A tryptophan on a strand of the target, a DUF2288 domain-containing protein from Hahellaceae, marks the binding site, along with helical leucines, acidic residues and a proline-rich tail. A 90-residue minibinder meets this surface with its first and third helices.

Target: MTSDTQAHLAKLLEQTALIHWDELQVHFARGALIRVADNVDLVETALSIVKNDTAAVKGLQALKQLDAPNDDDARAWADQNPEFWALVIAPWVLIQGPIPPKE

Starting binder: QRLEARLKFLYNQVDQLERRFERFSPSEESPVSESILKSLRDLIEKIYKYLSEFESNGGSPDDGVERDIDKFEDEFRELQREFLEYLASQ

All structures and binding effects here are computed from modelled interfaces, not measured. Each variant makes replacements in the incumbent, the best binder so far, and they carry forward only if it takes over.

## Variant 1

Do leucine 3 to tyrosine, arginine 20 to tyrosine and phenylalanine 83 to alanine affect binding at all? Yes, they greatly weaken predicted binding.

In the incumbent, Arg20 forms a salt bridge with target Asp41, Phe83 rests on target Leu13, and Leu3 has no steady partner. The variant cannot be placed reliably, perhaps because it gives up both a charge pair and nonpolar packing.

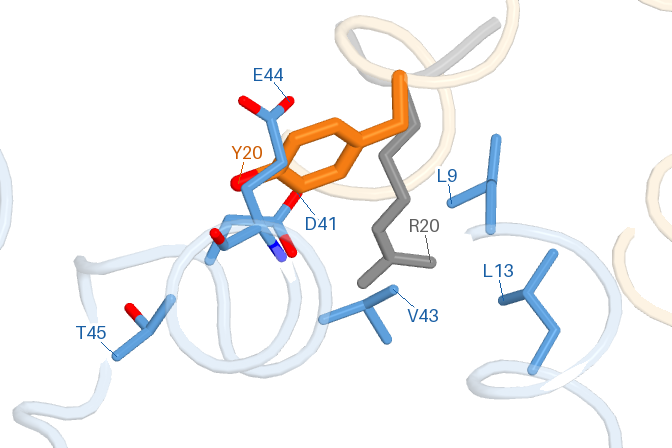
Arginine 20 to tyrosine, laid onto the earlier pose, with the old side chain gray, the new one orange and target residues including Leu13, Asp41 and Val43 blue. The close-ups each come from a single predicted structure, whose polar contacts are dashed; the description keeps to bonds found in a majority of the models.

## Variant 2

Is serine 25 to asparagine a good or bad idea? Neither, really: predicted binding holds steady.

Neither side chain at this loop position keeps contact with the target, and the incumbent stays.

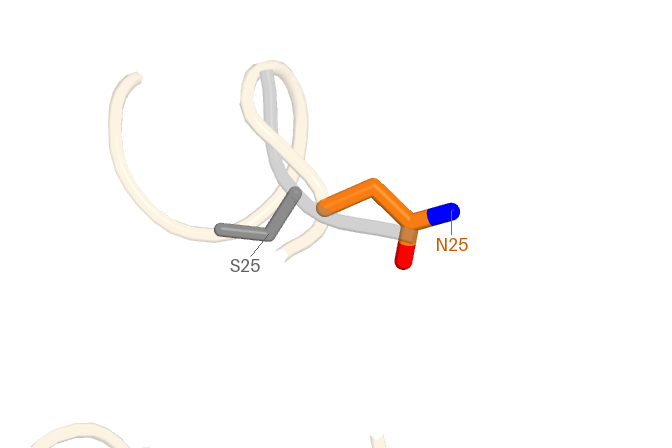
Serine 25 to asparagine, with no target residue close enough to draw.

## Variant 3

How do leucine 3 to phenylalanine and alanine 5 to arginine alter the interaction? The modelled interaction is sharply diminished.

Binder Ala5 lies against target Pro100, while Leu3 is unengaged. No dependable complex emerges. Arginine may be too bulky beside the proline, though its effect is not isolated.

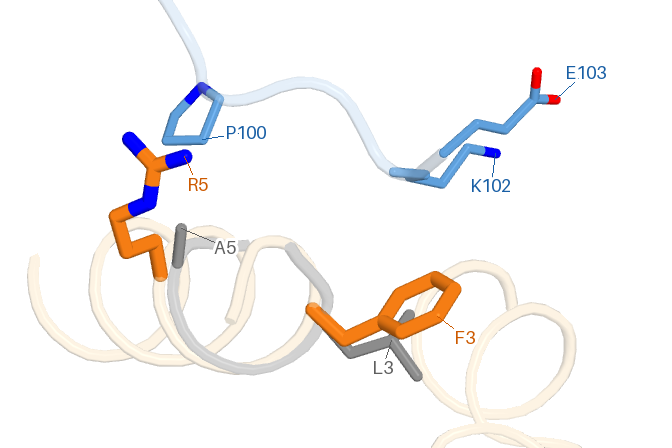
Alanine 5 to arginine and leucine 3 to phenylalanine, near target Pro100, Lys102 and Glu103.

## Variant 4

What affinity change is expected from phenylalanine 9 to tyrosine, arginine 77 to methionine, leucine 84 to isoleucine and leucine 87 to glycine? A large decrease.

Binder Phe9 nestles among target Asp38, Trp85, Gly97, Ile99 and Pro100. On the third helix, Arg77 grazes target Leu18, Leu84 meets target Glu14, and Leu87 covers target Gln6, Leu9 and Ala10. The variant's placement is uncertain. Burying a hydroxyl could be costly, as could glycine, which removes packing and loosens helices.

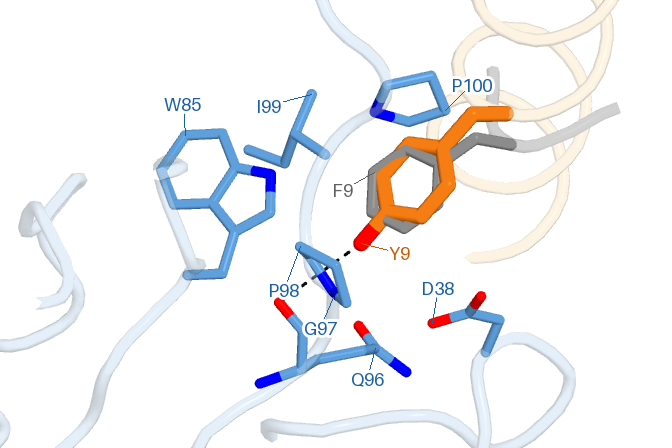
Phenylalanine 9 to tyrosine, near target Asp38, Trp85, Ile99 and Pro100.

## Variant 5

Does arginine 6 to lysine do anything to binding? Yes, it is predicted to weaken it severely.

Binder Arg6 lies along target Pro100 and Lys102, despite the latter's like charge. With lysine, no convincing arrangement is found. Since the charge is preserved, arginine's reach or flat guanidinium group may be what matters.

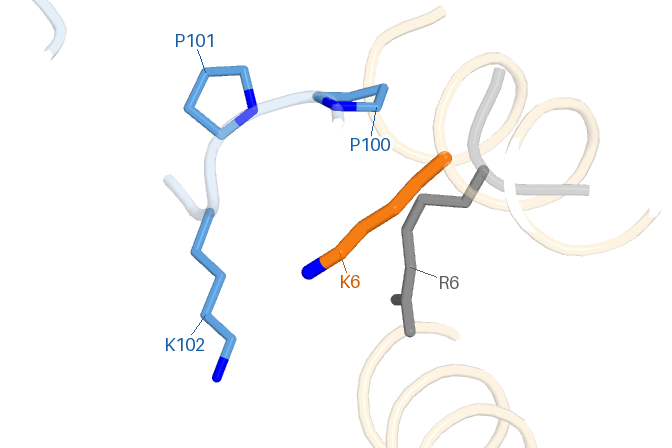
Arginine 6 to lysine, beside target Pro100, Pro101 and Lys102.

## Variant 6

Phenylalanine 24 to tyrosine with glutamate 66 to asparagine: good idea or bad? Good idea: predicted affinity rises, and this becomes the incumbent.

Binder Tyr24 keeps the ring's contacts with target Met1, Thr5, Leu9, Glu44 and Leu47, and adds a hydrogen bond to that glutamate. Binder Asn66 removes a negative charge near target Glu103 and just brushes target Lys102. Either could help. Binder Arg2 and Arg6 also gain hydrogen bonds to the backbone of the target's tail.

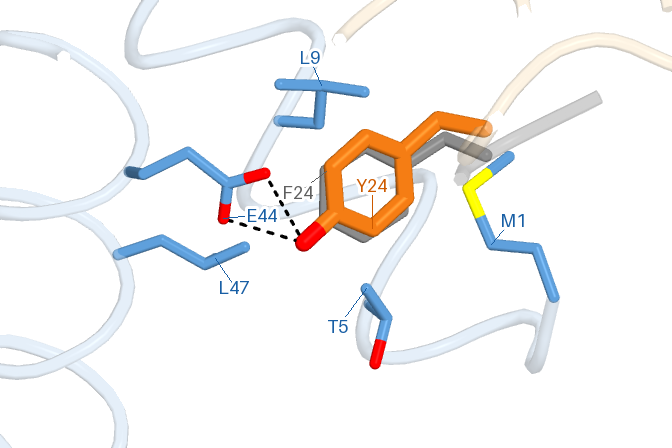
Phenylalanine 24 to tyrosine, among target Met1, Thr5, Leu9, Glu44 and Leu47.

## Variant 7

What do leucine 3 to isoleucine and arginine 23 to glutamine do to the interaction? It is greatly diminished in the prediction.

The incumbent's Leu3 touches target Lys102, and its Arg23 pairs with target Glu44. The new contacts are unclear, but neutral glutamine cannot keep that salt bridge, a plausible contributor.

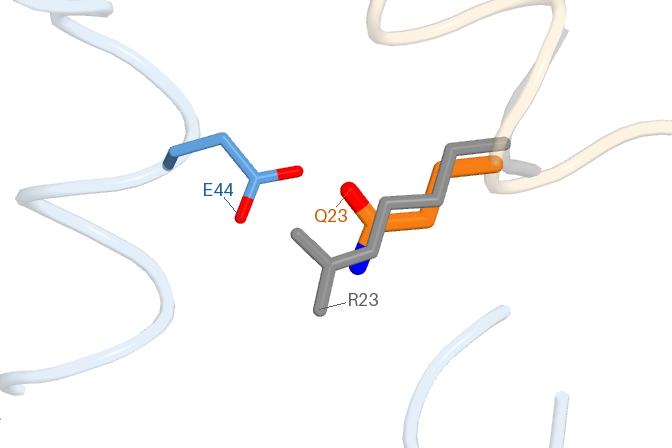
Arginine 23 to glutamine, beside target Glu44.

## Variant 8

What is the expected affinity change for arginine 2 to lysine, glutamine 13 to glycine, aspartate 70 to glutamate and arginine 77 to phenylalanine? A steep decrease.

Binder Gln13 hydrogen-bonds to target Trp85 and Gln96 through a side chain that glycine lacks. Binder Arg2 and Asp70 hold target Glu103 and Lys102, respectively, while binder Arg77 is marginal. Without a trustworthy model of the variant, the cause stays open.

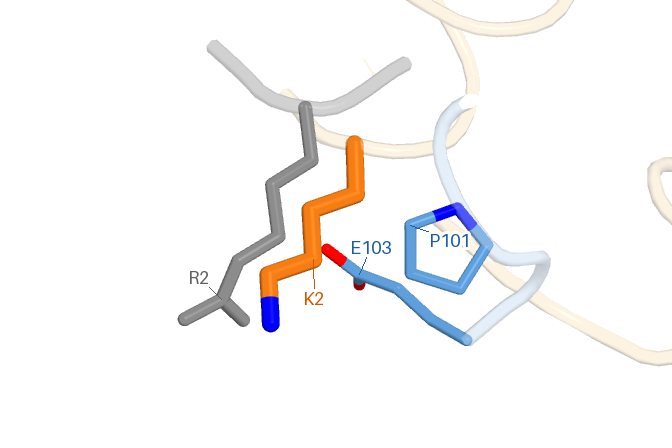
Arginine 2 to lysine, near target Pro101 and Glu103.

## Variant 9

Does leucine 84 to glutamine change binding at all? Not really: it is predicted to be neutral, so the incumbent stays.

Glutamine loses target Ala10 but still reaches target Leu13 and Glu14, suggesting that this position tolerates a polar tip.

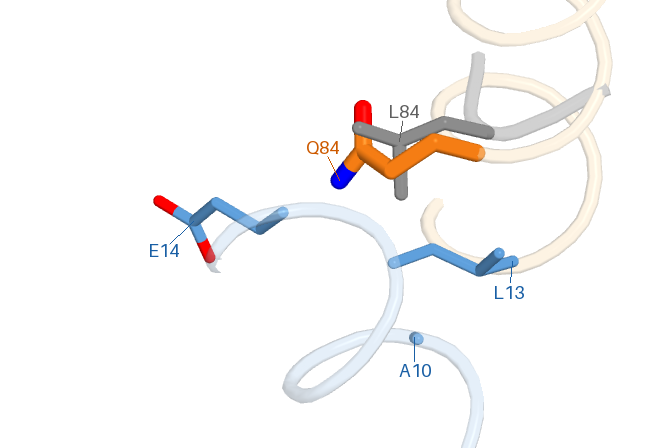
Leucine 84 to glutamine, beside target Ala10, Leu13 and Glu14.

## Variant 10

Are arginine 2 to tryptophan, leucine 3 to proline, phenylalanine 9 to valine and asparagine 12 to aspartate a good or bad idea? Bad idea: predicted binding drops steeply.

Binder Arg2 and Leu3 engage the target's tail in the incumbent, whereas the variant finds no clear position. Proline may distort the helix, valine may underfill the space beside target Trp85, and aspartate may repel target Asp38.

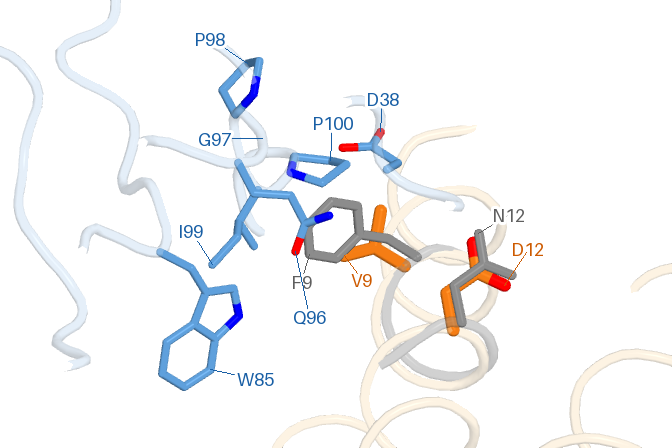
Phenylalanine 9 to valine and asparagine 12 to aspartate, near target Asp38, Trp85 and Pro100.

## Variant 11

How do arginine 2 to proline, tyrosine 48 to aspartate and glutamine 80 to arginine alter the interaction? They leave its predicted strength about the same, and none is kept.

Binder Pro2 still touches target Glu103 but loses the hydrogen bond. Binder Arg80 stays on target Trp85 and adds hydrogen bonds to the backbone of target Leu13 and Thr16. Position 48, on the second helix, remains unengaged. Gains and losses may cancel.

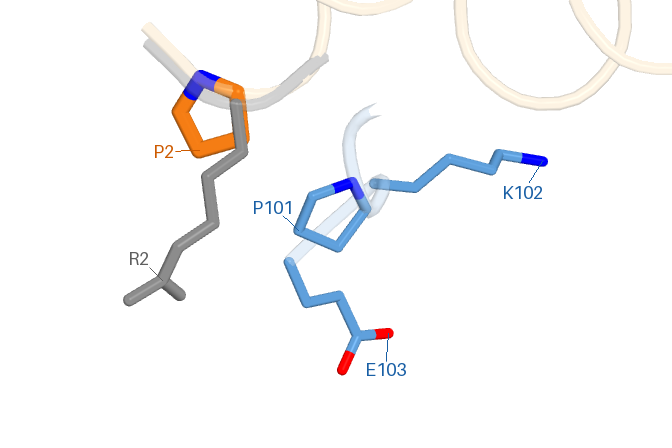
Arginine 2 to proline, near target Pro101, Lys102 and Glu103.

## Variant 12

What affinity change is expected for glutamine 16 to asparagine? An increase, making this the incumbent.

The shorter amide stays against target Asp41 while its hydrogen bond moves from the backbone of target Asp38 to that of Val40. Binder Asn12 gains contact with target Asn39, though binder Gln13 and Gln80 lose interactions with target Trp85. Asparagine may simply fit this target loop better.

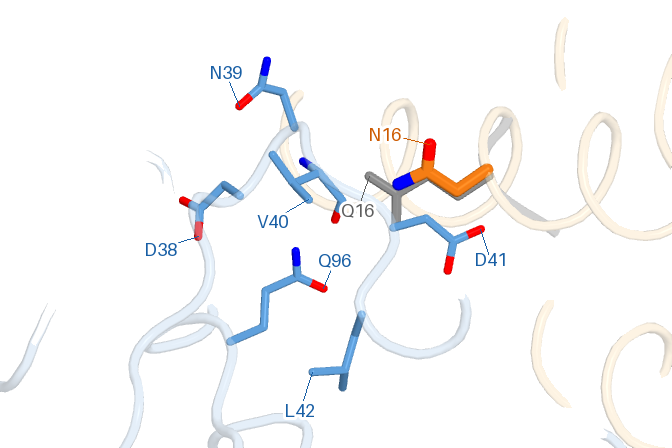
Glutamine 16 to asparagine, beside target Asp38, Asn39, Val40 and Asp41.

## Variant 13

Do leucine 3 to threonine, arginine 23 to lysine, phenylalanine 76 to histidine and leucine 84 to lysine do anything to binding? Yes, they strengthen predicted binding, and all carry forward.

Binder Lys84 adds a salt bridge to target Glu14, and binder Lys23 preserves the one to target Glu44. Binder Thr3 releases target Lys102, and His76 only skims target Trp85, to which binder Gln13 bonds again. The new charge pair is a plausible cause, but is not tested alone.

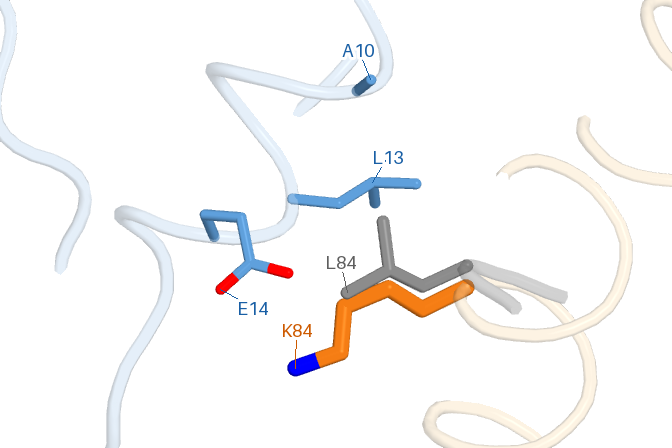
Leucine 84 to lysine, beside target Ala10, Leu13 and Glu14.

## Variant 14

Phenylalanine 83 to leucine: good idea or bad? Bad idea: predicted binding drops.

The ring only grazes target Leu9 and Leu13, and leucine grazes just the latter. That explains little, although binder Gln13 also loses its hydrogen bond to target Trp85.

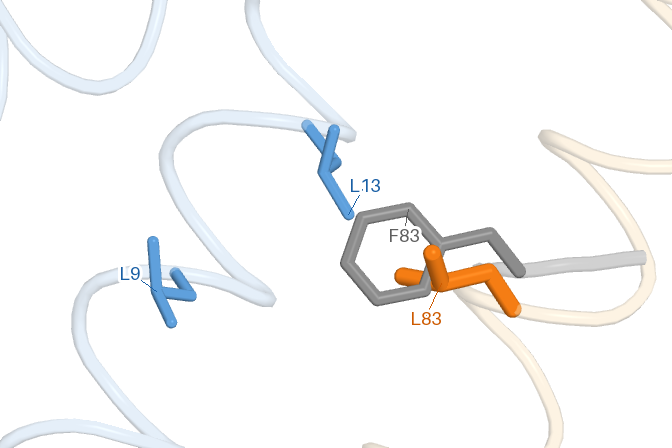
Phenylalanine 83 to leucine, near target Leu9 and Leu13.

## Variant 15

How do arginine 20 to asparagine, tyrosine 24 to phenylalanine, lysine 84 to arginine and leucine 87 to glutamate alter the interaction? The computed interaction is greatly diminished.

No reliable complex results. The replacements remove the groups that form a salt bridge with target Asp41 and a hydrogen bond with target Glu44, and put a charge where leucine meets target Leu9. Any of these could hurt, while position 84 stays positive.

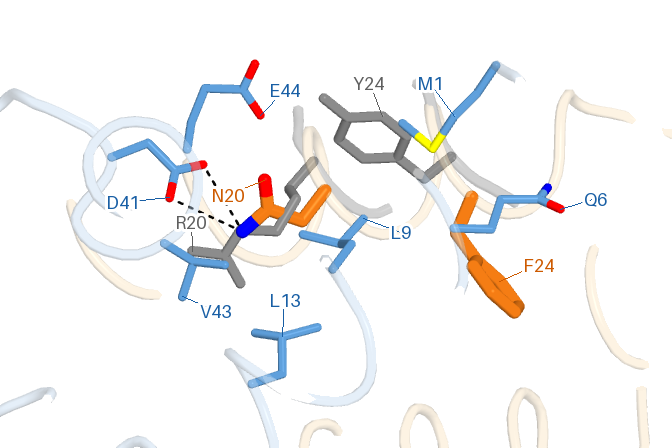
Tyrosine 24 to phenylalanine and arginine 20 to asparagine, near target Leu9, Asp41, Val43 and Glu44.

## Variant 16

What is the expected affinity change for asparagine 16 to aspartate? A decrease.

Aspartate has nearly the same shape, but loses the hydrogen bond to the backbone of target Val40 and sets a negative charge beside target Asp41. The missing donor and the repulsion probably both count.

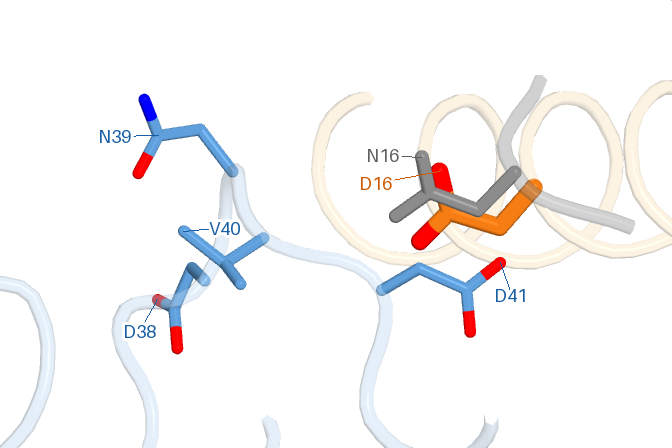
Asparagine 16 to aspartate, beside target Asp38, Asn39, Val40 and Asp41.

## Variant 17

Do phenylalanine 83 to glutamate, lysine 84 to arginine and leucine 87 to glutamine affect binding? Yes, they are predicted to strengthen it, and the variant takes over.

Binder Glu83 rests on target Leu13, which the ring only brushes. Binder Arg84 lies against target Leu13 and Glu14, without lysine's salt bridge. Binder Gln87 keeps target Leu9, adds Leu13, and forms a backbone hydrogen bond with target Gln6. Long polar side chains may pack through their carbon stems while their tips stay solvated, but no replacement can be credited alone.

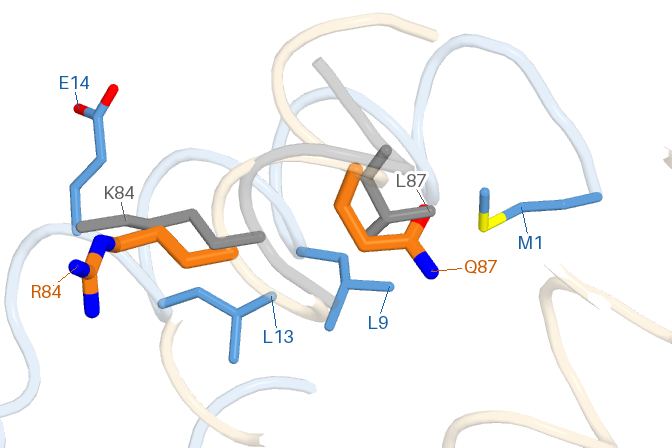
Leucine 87 to glutamine and lysine 84 to arginine, near target Met1, Leu9, Leu13 and Glu14.

## What the target wants

Variant 17 is the best design overall, with predicted binding far better than the starting binder's. It combines the replacements of variants 6, 12, 13 and 17, ending with arginine at position 84.

Final binder: QRTEARLKFLYNQVDNLERRFEKYSPSEESPVSESILKSLRDLIEKIYKYLSEFESNGGSPDDGVNRDIDKFEDEHRELQREEREYQASQ

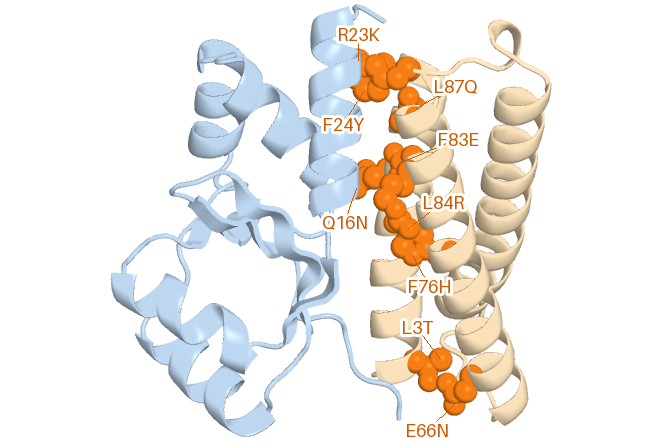
The final complex, with the target pale blue, the binder pale orange and side chains that differ from the start as orange spheres.

The predictions favor a first helix that carries most of the interface. It offers Phe9 and hydrogen-bonding Gln13 to target Trp85, small Ala5 and long Arg6 to target Pro100, and positive side chains at 20 and 23 to target Asp41 and Glu44. A short, neutral amide at 16 suits the backbone of target Val40, and binder Tyr24 combines ring packing with a hydrogen bond. On the third helix, Glu83, Arg84 and Gln87 are favored as a set over target Leu9, Leu13 and Glu14.

Single replacements argue against lysine at binder position 6, aspartate at 16 and leucine at 83. Less directly, the combined variants caution against bulk at 5, changing Phe9, removing the charge at 20 or 23, and glycine at 13 or 87.